Changes to a minibinder against geranylgeranylglyceryl phosphate synthase

A loop leucine, contacted by two binder helices, lies at the center of this site on geranylgeranylglyceryl phosphate synthase from Bacteroidota. All structures here are computed, and every effect on binding is a prediction drawn from them, not a measurement.

Target sequence: MKTVSKLLKNLSKSRRKGVAWLVDPEKELDLEQFSWIGNSGLDLILVGGSSFSAGYFDKTVQQLRKIGRSIPICIFPGSYLQLSQKADAILFMVLISGRNPEFLISHQVKAALEVQESGLEVLPTGYILVNNGELLSVHSVSQTLPLSNDDPDFVKSTALAGKFMGMRFFYLDAGSGASVPVSSGVISAVKNAVKSPLIVGGGLTDSEKVRKAFDAGADLIVLGNAIEKDPGFLSEVLDIKRWYNHSLNIN

Starting binder sequence: MSEEEIAREVRELAQHVEDSPELHDRLELLLQRVFGEAKSEEEKREAAEWLKRAIENSGAPPKKYETLARYTGVFVAIHLGKEVAEEFVRELLG

Folding the sequences together gives this model.
Amino acid sequence: MKTVSKLLKNLSKSRRKGVAWLVDPEKELDLEQFSWIGNSGLDLILVGGSSFSAGYFDKTVQQLRKIGRSIPICIFPGSYLQLSQKADAILFMVLISGRNPEFLISHQVKAALEVQESGLEVLPTGYILVNNGELLSVHSVSQTLPLSNDDPDFVKSTALAGKFMGMRFFYLDAGSGASVPVSSGVISAVKNAVKSPLIVGGGLTDSEKVRKAFDAGADLIVLGNAIEKDPGFLSEVLDIKRWYNHSLNIN
Amino acid sequence: MSEEEIAREVRELAQHVEDSPELHDRLELLLQRVFGEAKSEEEKREAAEWLKRAIENSGAPPKKYETLARYTGVFVAIHLGKEVAEEFVRELLG
Repeated sequence: MKTVSKLLKNLSKSRRKGVAWLVDPEKELDLEQFSWIGNSGLDLILVGGSSFSAGYFDKTVQQLRKIGRSIPICIFPGSYLQLSQKADAILFMVLISGRNPEFLISHQVKAALEVQESGLEVLPTGYILVNNGELLSVHSVSQTLPLSNDDPDFVKSTALAGKFMGMRFFYLDAGSGASVPVSSGVISAVKNAVKSPLIVGGGLTDSEKVRKAFDAGADLIVLGNAIEKDPGFLSEVLDIKRWYNHSLNIN
Repeated sequence: MSEEEIAREVRELAQHVEDSPELHDRLELLLQRVFGEAKSEEEKREAAEWLKRAIENSGAPPKKYETLARYTGVFVAIHLGKEVAEEFVRELLG
């Protein structure tokens, strides 16, 4: 059964909002302080990051399974080496904002047989870096240029090309540690064009930015660094999510 | 690529390429070539200096000038590290 795909499709179809937590196994984070997460209303855990390390991936997934209880765990791969059969799914990403064949097809070819053998649910995802050149670690990993936050039409065209090539999910990413999130104009242009489940991450560091992303059409937002700095922010964002989903139902 | 060739390519982007997708794609390809041909750290630092002078002298309108500076800075960070790139961008944008 395709549990994560169904989750994302249902958010998009019902116009409900979701929240994901991105955990980077390379960072020192005491996961025990998040033992409450399993009953929090969090929709998805993403595991992965900006580095090419296989070291602690399985261990991190096991720890997250314990604290997350029934919350699905999806791999957000930084490289073809980041797989775990103990996760539920993988974002099978194509970096369509860039012109680097390594991340358009070569990385995918290297991973494909192992992904098939893993039994993971595979989510074909158009991954699009969007910022105005802020210097972030994601650039070192991707070795590509982002698309401009000021050019919704280019981002829209990029996402539509991905959809026509068979991608079923889209991820707009300002980059880990970004100070400026993907703009409302870009989010709405992409969502209205592809009408597929839309994931948005990077730079969502306060409640106003989260609300703007949801208002613009993000189906799932991704939080990482902001939660690491302030775990209480996750609780605040989950309350915002509940407000959006309650308001929709009351209408 | 020589400094003269880099200056010519940057001037072309600055003055004659108005289409945002074309600017993005041609800039990424230029930077991939420049830094792909530079094999040592010394050669990469020299390439970054040539790119900086090319952008300074490009005559680009203010918004495109900022785009050229920041996006070239992304590739400087990839090949020479974040601190070098921050200096590069600061020197171009003030």

The binder has 94 residues, and every higher residue number below belongs to the target. Initially, binder helices 2 and 4 meet target Leu145 through Leu27, Glu28, Tyr71, Val74 and Phe75. Helix 2 also reaches target Arg99, Asp151 and Phe154, while helix 5 rests against Leu135. The starting design is the first running best.

1. For Pro21Ile with Gln32His, the prediction is that binding is up. On helix 2, Ile21 keeps proline's contact with target Phe154, offering the ring a branched hydrocarbon. Gln32 only grazes target Arg99 and Asn100, whereas His32 lies against Gln143 and hydrogen-bonds to its backbone. Binder His24 also gains contact with Leu145. Either change could account for the improvement, and both are carried forward.

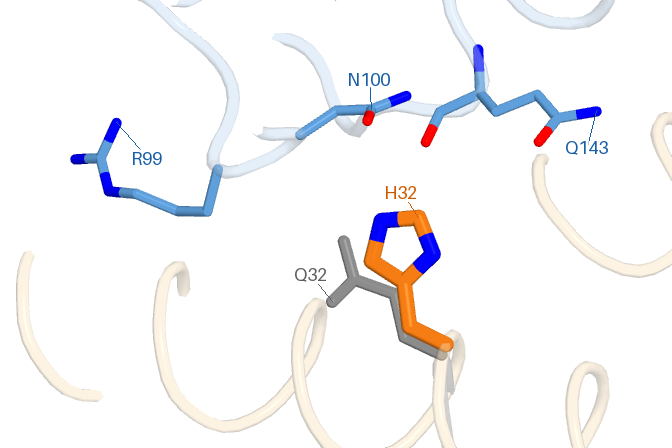
Gln32His, with the old side chain in gray, the new one in orange, and target Arg99, Asn100 and Gln143 in blue. Only one of the repeated predictions is pictured each time, with dashes for its possible hydrogen bonds; only those that persist from model to model count as bonds in the text.

2. Ser20Phe, Ile21Met, Gly73Asn and Ala77Trp yield a mutant predicted to grip the target less firmly than the running best. Phe20 touches target Ser148, Asp151 and Phe154 but cannot make serine's hydrogen bond to Asp151, plausibly a poor trade beside a carboxylate. Met21 stays on Phe154, Asn73 remains peripheral, and Trp77 reaches Leu135. Binder Lys82 loses Leu135, and Tyr71 loses its bond to the Ser148 backbone. The changes are dropped.

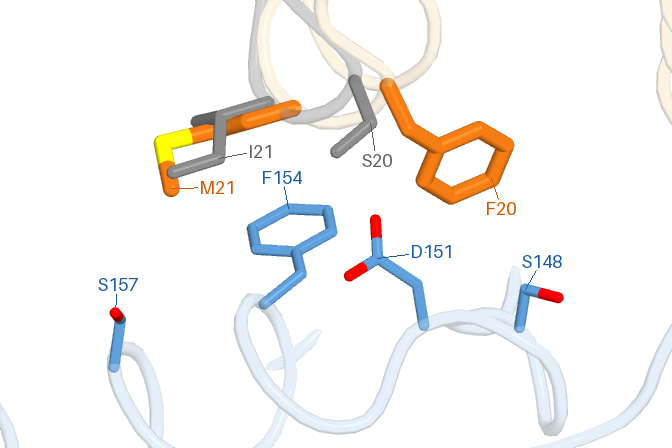
Ser20Phe and Ile21Met beside target Ser148, Asp151, Phe154 and Ser157.

3. Glu18Lys with His32Gln leaves predicted affinity about unchanged. Binder position 18 sits in a loop and makes no lasting target contact with either charge. Restoring Gln32 removes the hydrogen bond to the target's Gln143 backbone at little apparent cost. This suggests that the bond is dispensable and that Ile21 may matter more in mutant 1, which remains the running best.

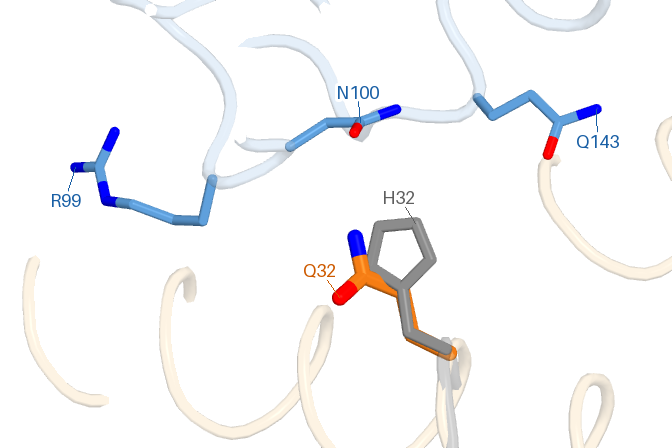
His32Gln beside target Arg99, Asn100 and Gln143.

4. Versus the running best, the mutant with His24Met, His32Ser, Lys63Tyr and Ile78Gln is predicted to bind far worse. It cannot be placed reliably on the target, so its new contacts are unknown. In the running best, His24 bonds to the backbone of target Ser97 and Pro146 and touches Leu145, Leu147 and Phe154. His32 bonds to Gln143, Ile78 meets His139 and Gln143, and Lys63 skims Asp150. Disturbing both helices at once may remove too much support, and nothing is kept.

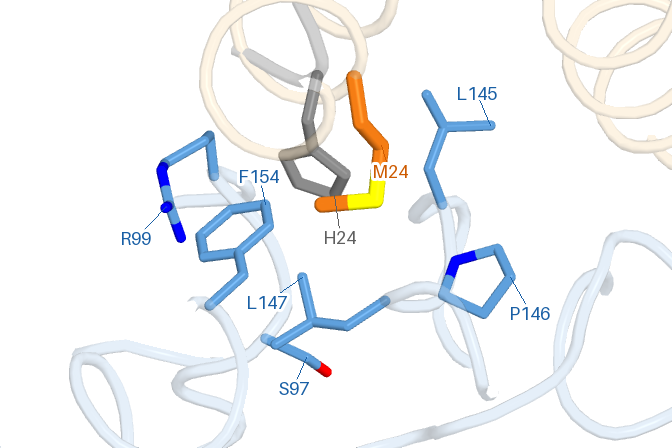
His24Met laid onto the earlier design's pose, with target Ser97, Leu145, Pro146, Leu147 and Phe154.

5. For His24Asn, Asp25Phe, Leu31Met and Phe75Thr, computed binding is down. Of histidine's target partners, Asn24 retains only Phe154. Phe25 lies against Arg99 and Phe154 but forfeits the salt bridge to Arg99. Met31 has no steady contact, and the small Thr75 scarcely reaches Leu145, where phenylalanine covers Gln143 through Leu145. Thinner cover of this loop and lost polar pairing are both plausible causes. The running best stands.

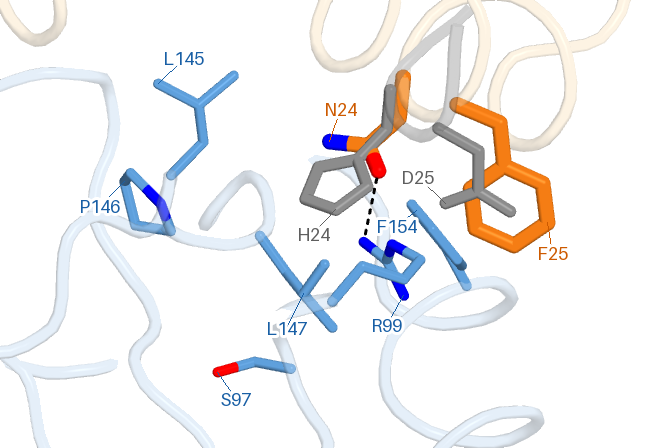
His24Asn and Asp25Phe with target Ser97, Arg99, Leu145, Pro146 and Phe154.

6. Asp25Asn and Glu86Leu give a binder expected to hold the target less firmly than the running best. Asn25 still touches and hydrogen-bonds to target Arg99, but a neutral amide cannot form aspartate's salt bridge. On helix 5, Leu86 makes fuller contact with target Leu135 than glutamate does. The lost charge pair is a likely explanation, although the changes are not separated. Neither is retained.

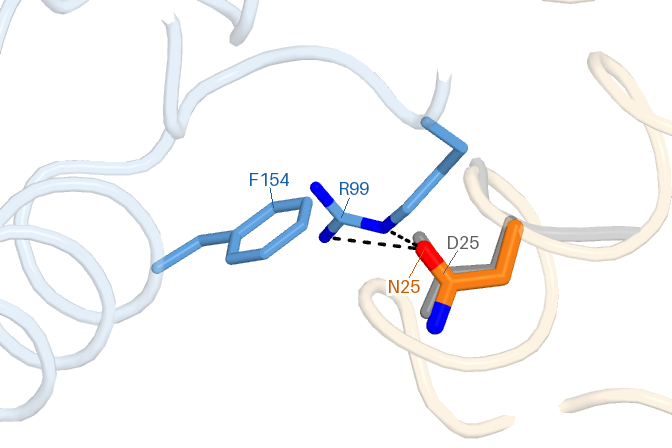
Asp25Asn beside target Arg99 and Phe154.

7. Ser20Arg, Ile21Tyr, Tyr71Gly and Ile78Gln lower predicted affinity sharply. On helix 4, Tyr71 spans target Asn132, Gly133, Leu145 and Pro146 and bonds to the Ser148 backbone. Glycine gives up nearly all of this and may also destabilize the helix. Gln78 exchanges target His139 for Ser140. A salt bridge from Arg20 to Asp151 and an added contact from Tyr21 to Ser157 do not compensate, and the set is discarded.

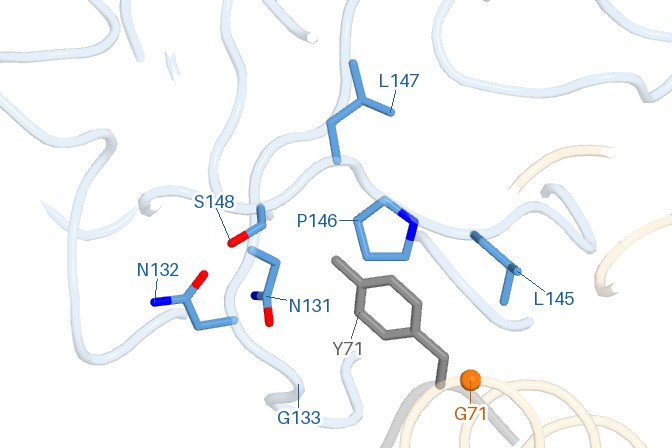
Tyr71Gly with target Asn132, Gly133, Leu145, Pro146 and Ser148.

8. Against the running best, Leu27Met with Phe75Tyr is modeled to bind worse. Met27 largely loses leucine's contact with target Leu145. Tyr75 keeps Leu145 and bonds to the Gln143 backbone, but no longer rests on Thr144. Binder His32 loses its own bond to Gln143, and Tyr71 loses Asn132 and Gly133. The cost could come from either change or from their combination, and the pair is set aside.

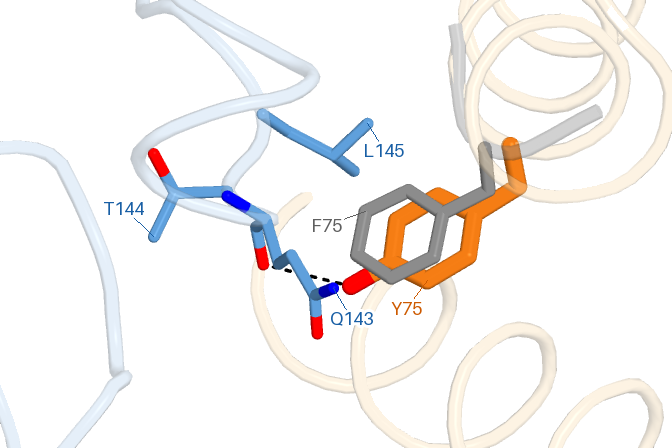
Phe75Tyr beside target Gln143, Thr144 and Leu145.

9. The prediction for Tyr71Leu with Glu86Met is that binding is down. Leu71 preserves the hydrophobic contacts with target Leu145 and Pro146, but misses Asn132 and Gly133 and has no hydroxyl for the Ser148 backbone. Met86, like glutamate, only brushes Leu135. The contacts therefore point to the loss of tyrosine's reach and polar tip, though neither change is tested alone. Both are dropped.

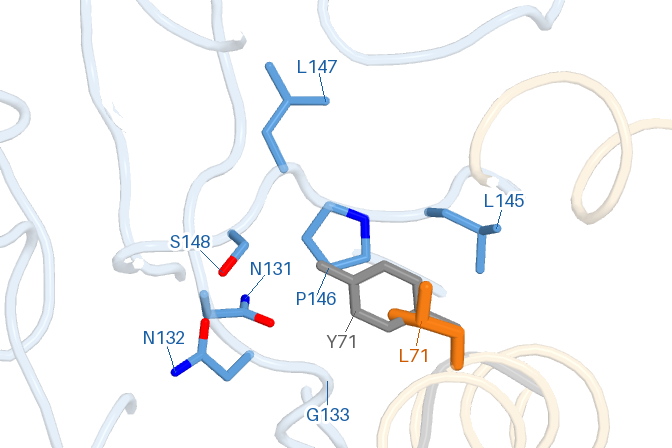
Tyr71Leu with target Asn132, Gly133, Leu145, Pro146 and Ser148.

10. Glu28Thr and Ile78Tyr yield a mutant with a weaker predicted grip than the running best. Glu28, on helix 2, lies along target Arg99, Thr144 and Leu145 and bonds to the backbone of Arg99 and Leu145, linking two loops. Threonine appears too short for this and hardly reaches either. Tyr78 gains a hydrogen bond to target Gln143 but leaves His139 for Ser140. The running best is unchanged.

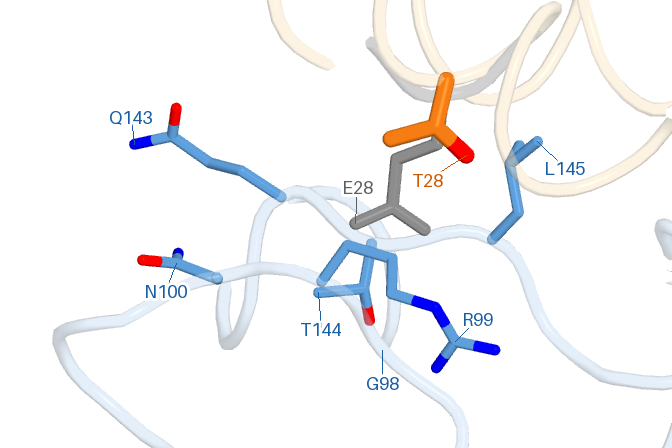
Glu28Thr with target Arg99, Thr144 and Leu145.

11. Leu27Ala, Glu28Gln, Leu31Arg and Ala77Arg greatly reduce computed affinity. Ala27 falls almost out of reach of target Leu145. Gln28 still touches Leu145 but lacks glutamate's backbone bonds, suggesting that the carboxylate matters as well as length. Arg31 bonds to the target's Gln143 backbone, and Arg77 to Ser140 and the Leu135 backbone. These peripheral gains apparently cannot offset the central losses, and none of the changes is kept.

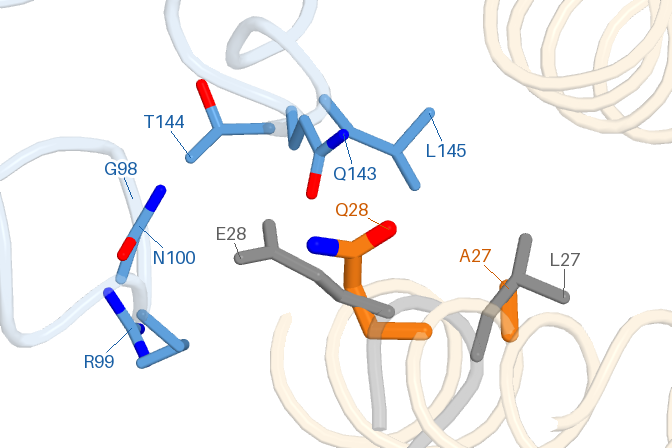
Glu28Gln and Leu27Ala with target Arg99, Gln143, Thr144 and Leu145.

12. Relative to the running best, the mutant with Glu28Asp, Val74Ala, Ala85Leu and Glu86Gln is predicted to bind far worse. Asp28 keeps the charge and the bond to the target's Arg99 backbone but no longer reaches Thr144 or Leu145. Ala74 loses Gly133 and His139 while gaining Leu135, from which Leu85 and Gln86 largely withdraw. The whole binder shifts, perhaps because shorter central side chains seat it differently, and Ser20 loses its bond to Asp151. The mutant is discarded.

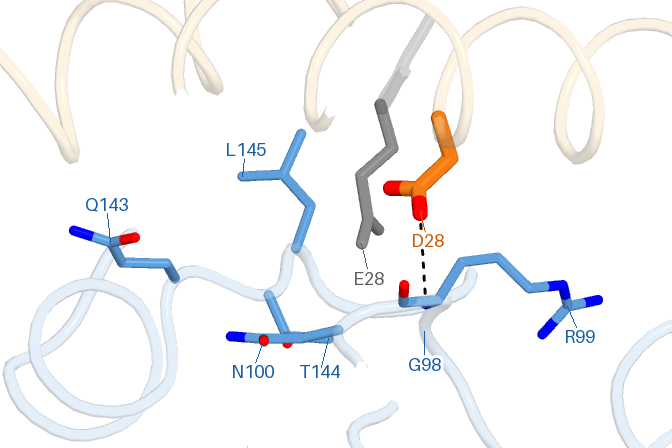
Glu28Asp with target Gly98, Arg99, Thr144 and Leu145.

13. For His24Leu, Asp25Trp, Tyr71Leu and Lys82Tyr, modeled binding is down. Leu24 touches target Leu145 and Phe154 without histidine's backbone bonds or its Leu147 contact. Trp25 meets Arg99 and Phe154 without a salt bridge, and Leu71 again keeps only Leu145 and Pro146. Tyr82 adds target Leu136 and a bond to the Ser137 backbone. Hydrophobic contact seems a poor substitute for the lost polar interactions, and the running best stays.

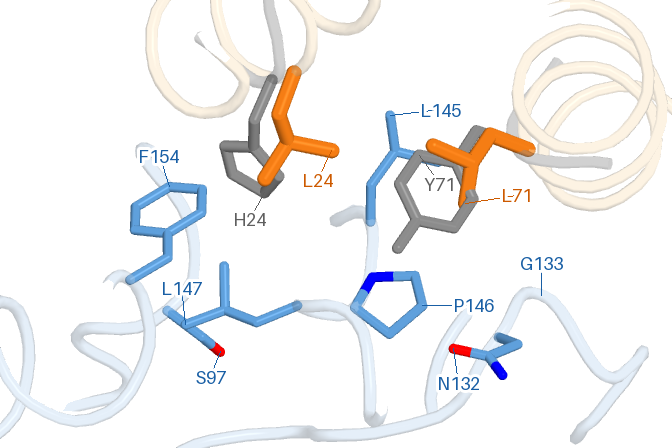
Tyr71Leu and His24Leu with target Ser97, Asn132, Leu145, Pro146 and Phe154.

14. His16Asn, His32Gln, Val34Ala and Phe75Tyr yield a binder predicted to grip more firmly than the running best. Binder positions 16 (helix 1) and 34 (helix 2) have no steady target contact before or after. Gln32 gives up Gln143, and Tyr75 retains only Leu145. Elsewhere, Glu28 gains a hydrogen bond to target Thr144, Lys63 meets Asp150, and Arg70 meets Asn132, while His24 loses its Ser97 bond and Leu27 leaves Leu145. These mixed contacts do not clearly explain the gain, and comparison with mutant 8 gives no verdict on Tyr75 itself. All four changes are carried forward.

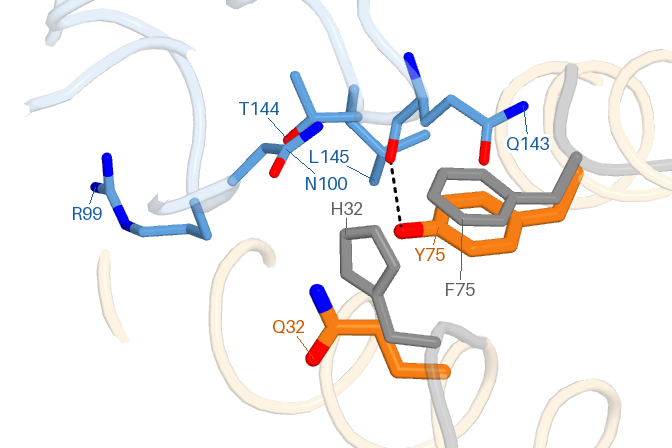
Phe75Tyr and His32Gln with target Arg99, Gln143, Thr144 and Leu145.

15. Gln32Trp with Val74Gln lowers predicted affinity. Trp32 only grazes target Gln143. Val74 fits against Gly133, His139 and Leu145, whereas Gln74 leaves Leu145 and hydrogen-bonds to Asn131, His139 and the Glu134 backbone. Binder His24 gains backbone bonds too, but Glu28 loses its bond to Thr144 and Tyr71 its bond to Ser148. The new bonds may not repay the cost of burying a polar amide and disturbing its neighbors. Neither change is kept.

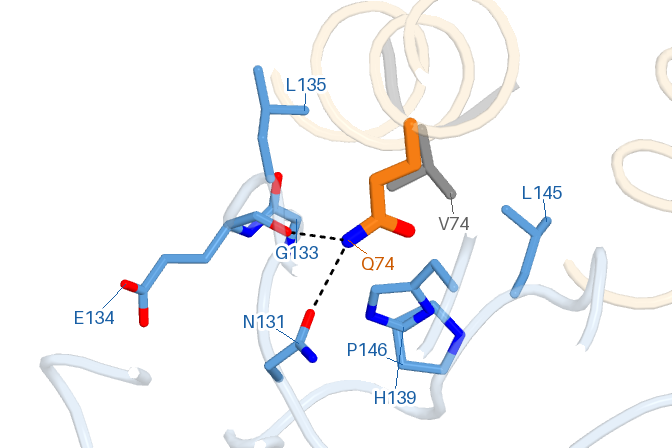
Val74Gln with target Asn131, Gly133, Glu134, His139 and Leu145.

The best design overall is mutant 14, which is predicted to bind far better than the start and has a confidently modeled interface. It carries His16Asn, Pro21Ile, Val34Ala and Phe75Tyr, with position 32 back at glutamine.

Final binder sequence: MSEEEIAREVRELAQNVEDSIELHDRLELLLQRAFGEAKSEEEKREAAEWLKRAIENSGAPPKKYETLARYTGVYVAIHLGKEVAEEFVRELLG

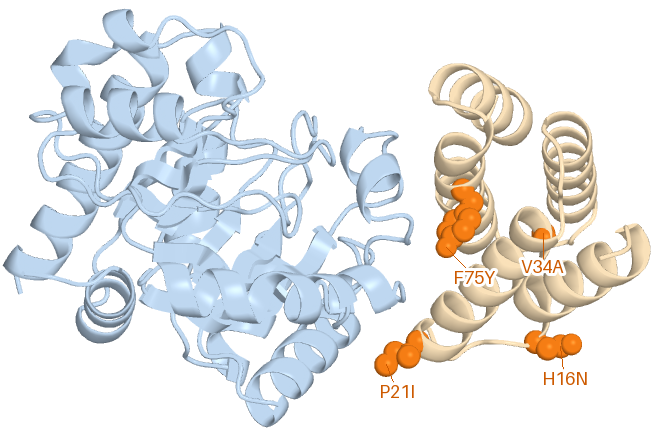
The final complex, with the target in pale blue, the binder in pale orange, and side chains that differ from the start as orange spheres.

The predictions favor a binder that surrounds target Leu145 with nonpolar surface and hydrogen-bonds to the nearby backbone, although each preference is inferred from grouped changes. On helix 4, this means the long, hydroxyl-tipped ring of Tyr71, a compact hydrophobe at 74, an aromatic ring at 75, and Ile78 against target His139 and Gln143. On helix 2, it means both the length and the charge of Glu28, with His24 against Leu145, Leu147 and Phe154 and a hydrophobe at 21 against Phe154. Asp25 supplies the countercharge for target Arg99, and Ser20 a small hydrogen-bond donor for Asp151.

The predictions disfavor shortening binder residues 28 or 71, neutralizing 25 or 28, replacing His24, and placing polar side chains at 74 or 78. Added contacts at the rim, particularly around target Leu135, are not expected to make up for those losses.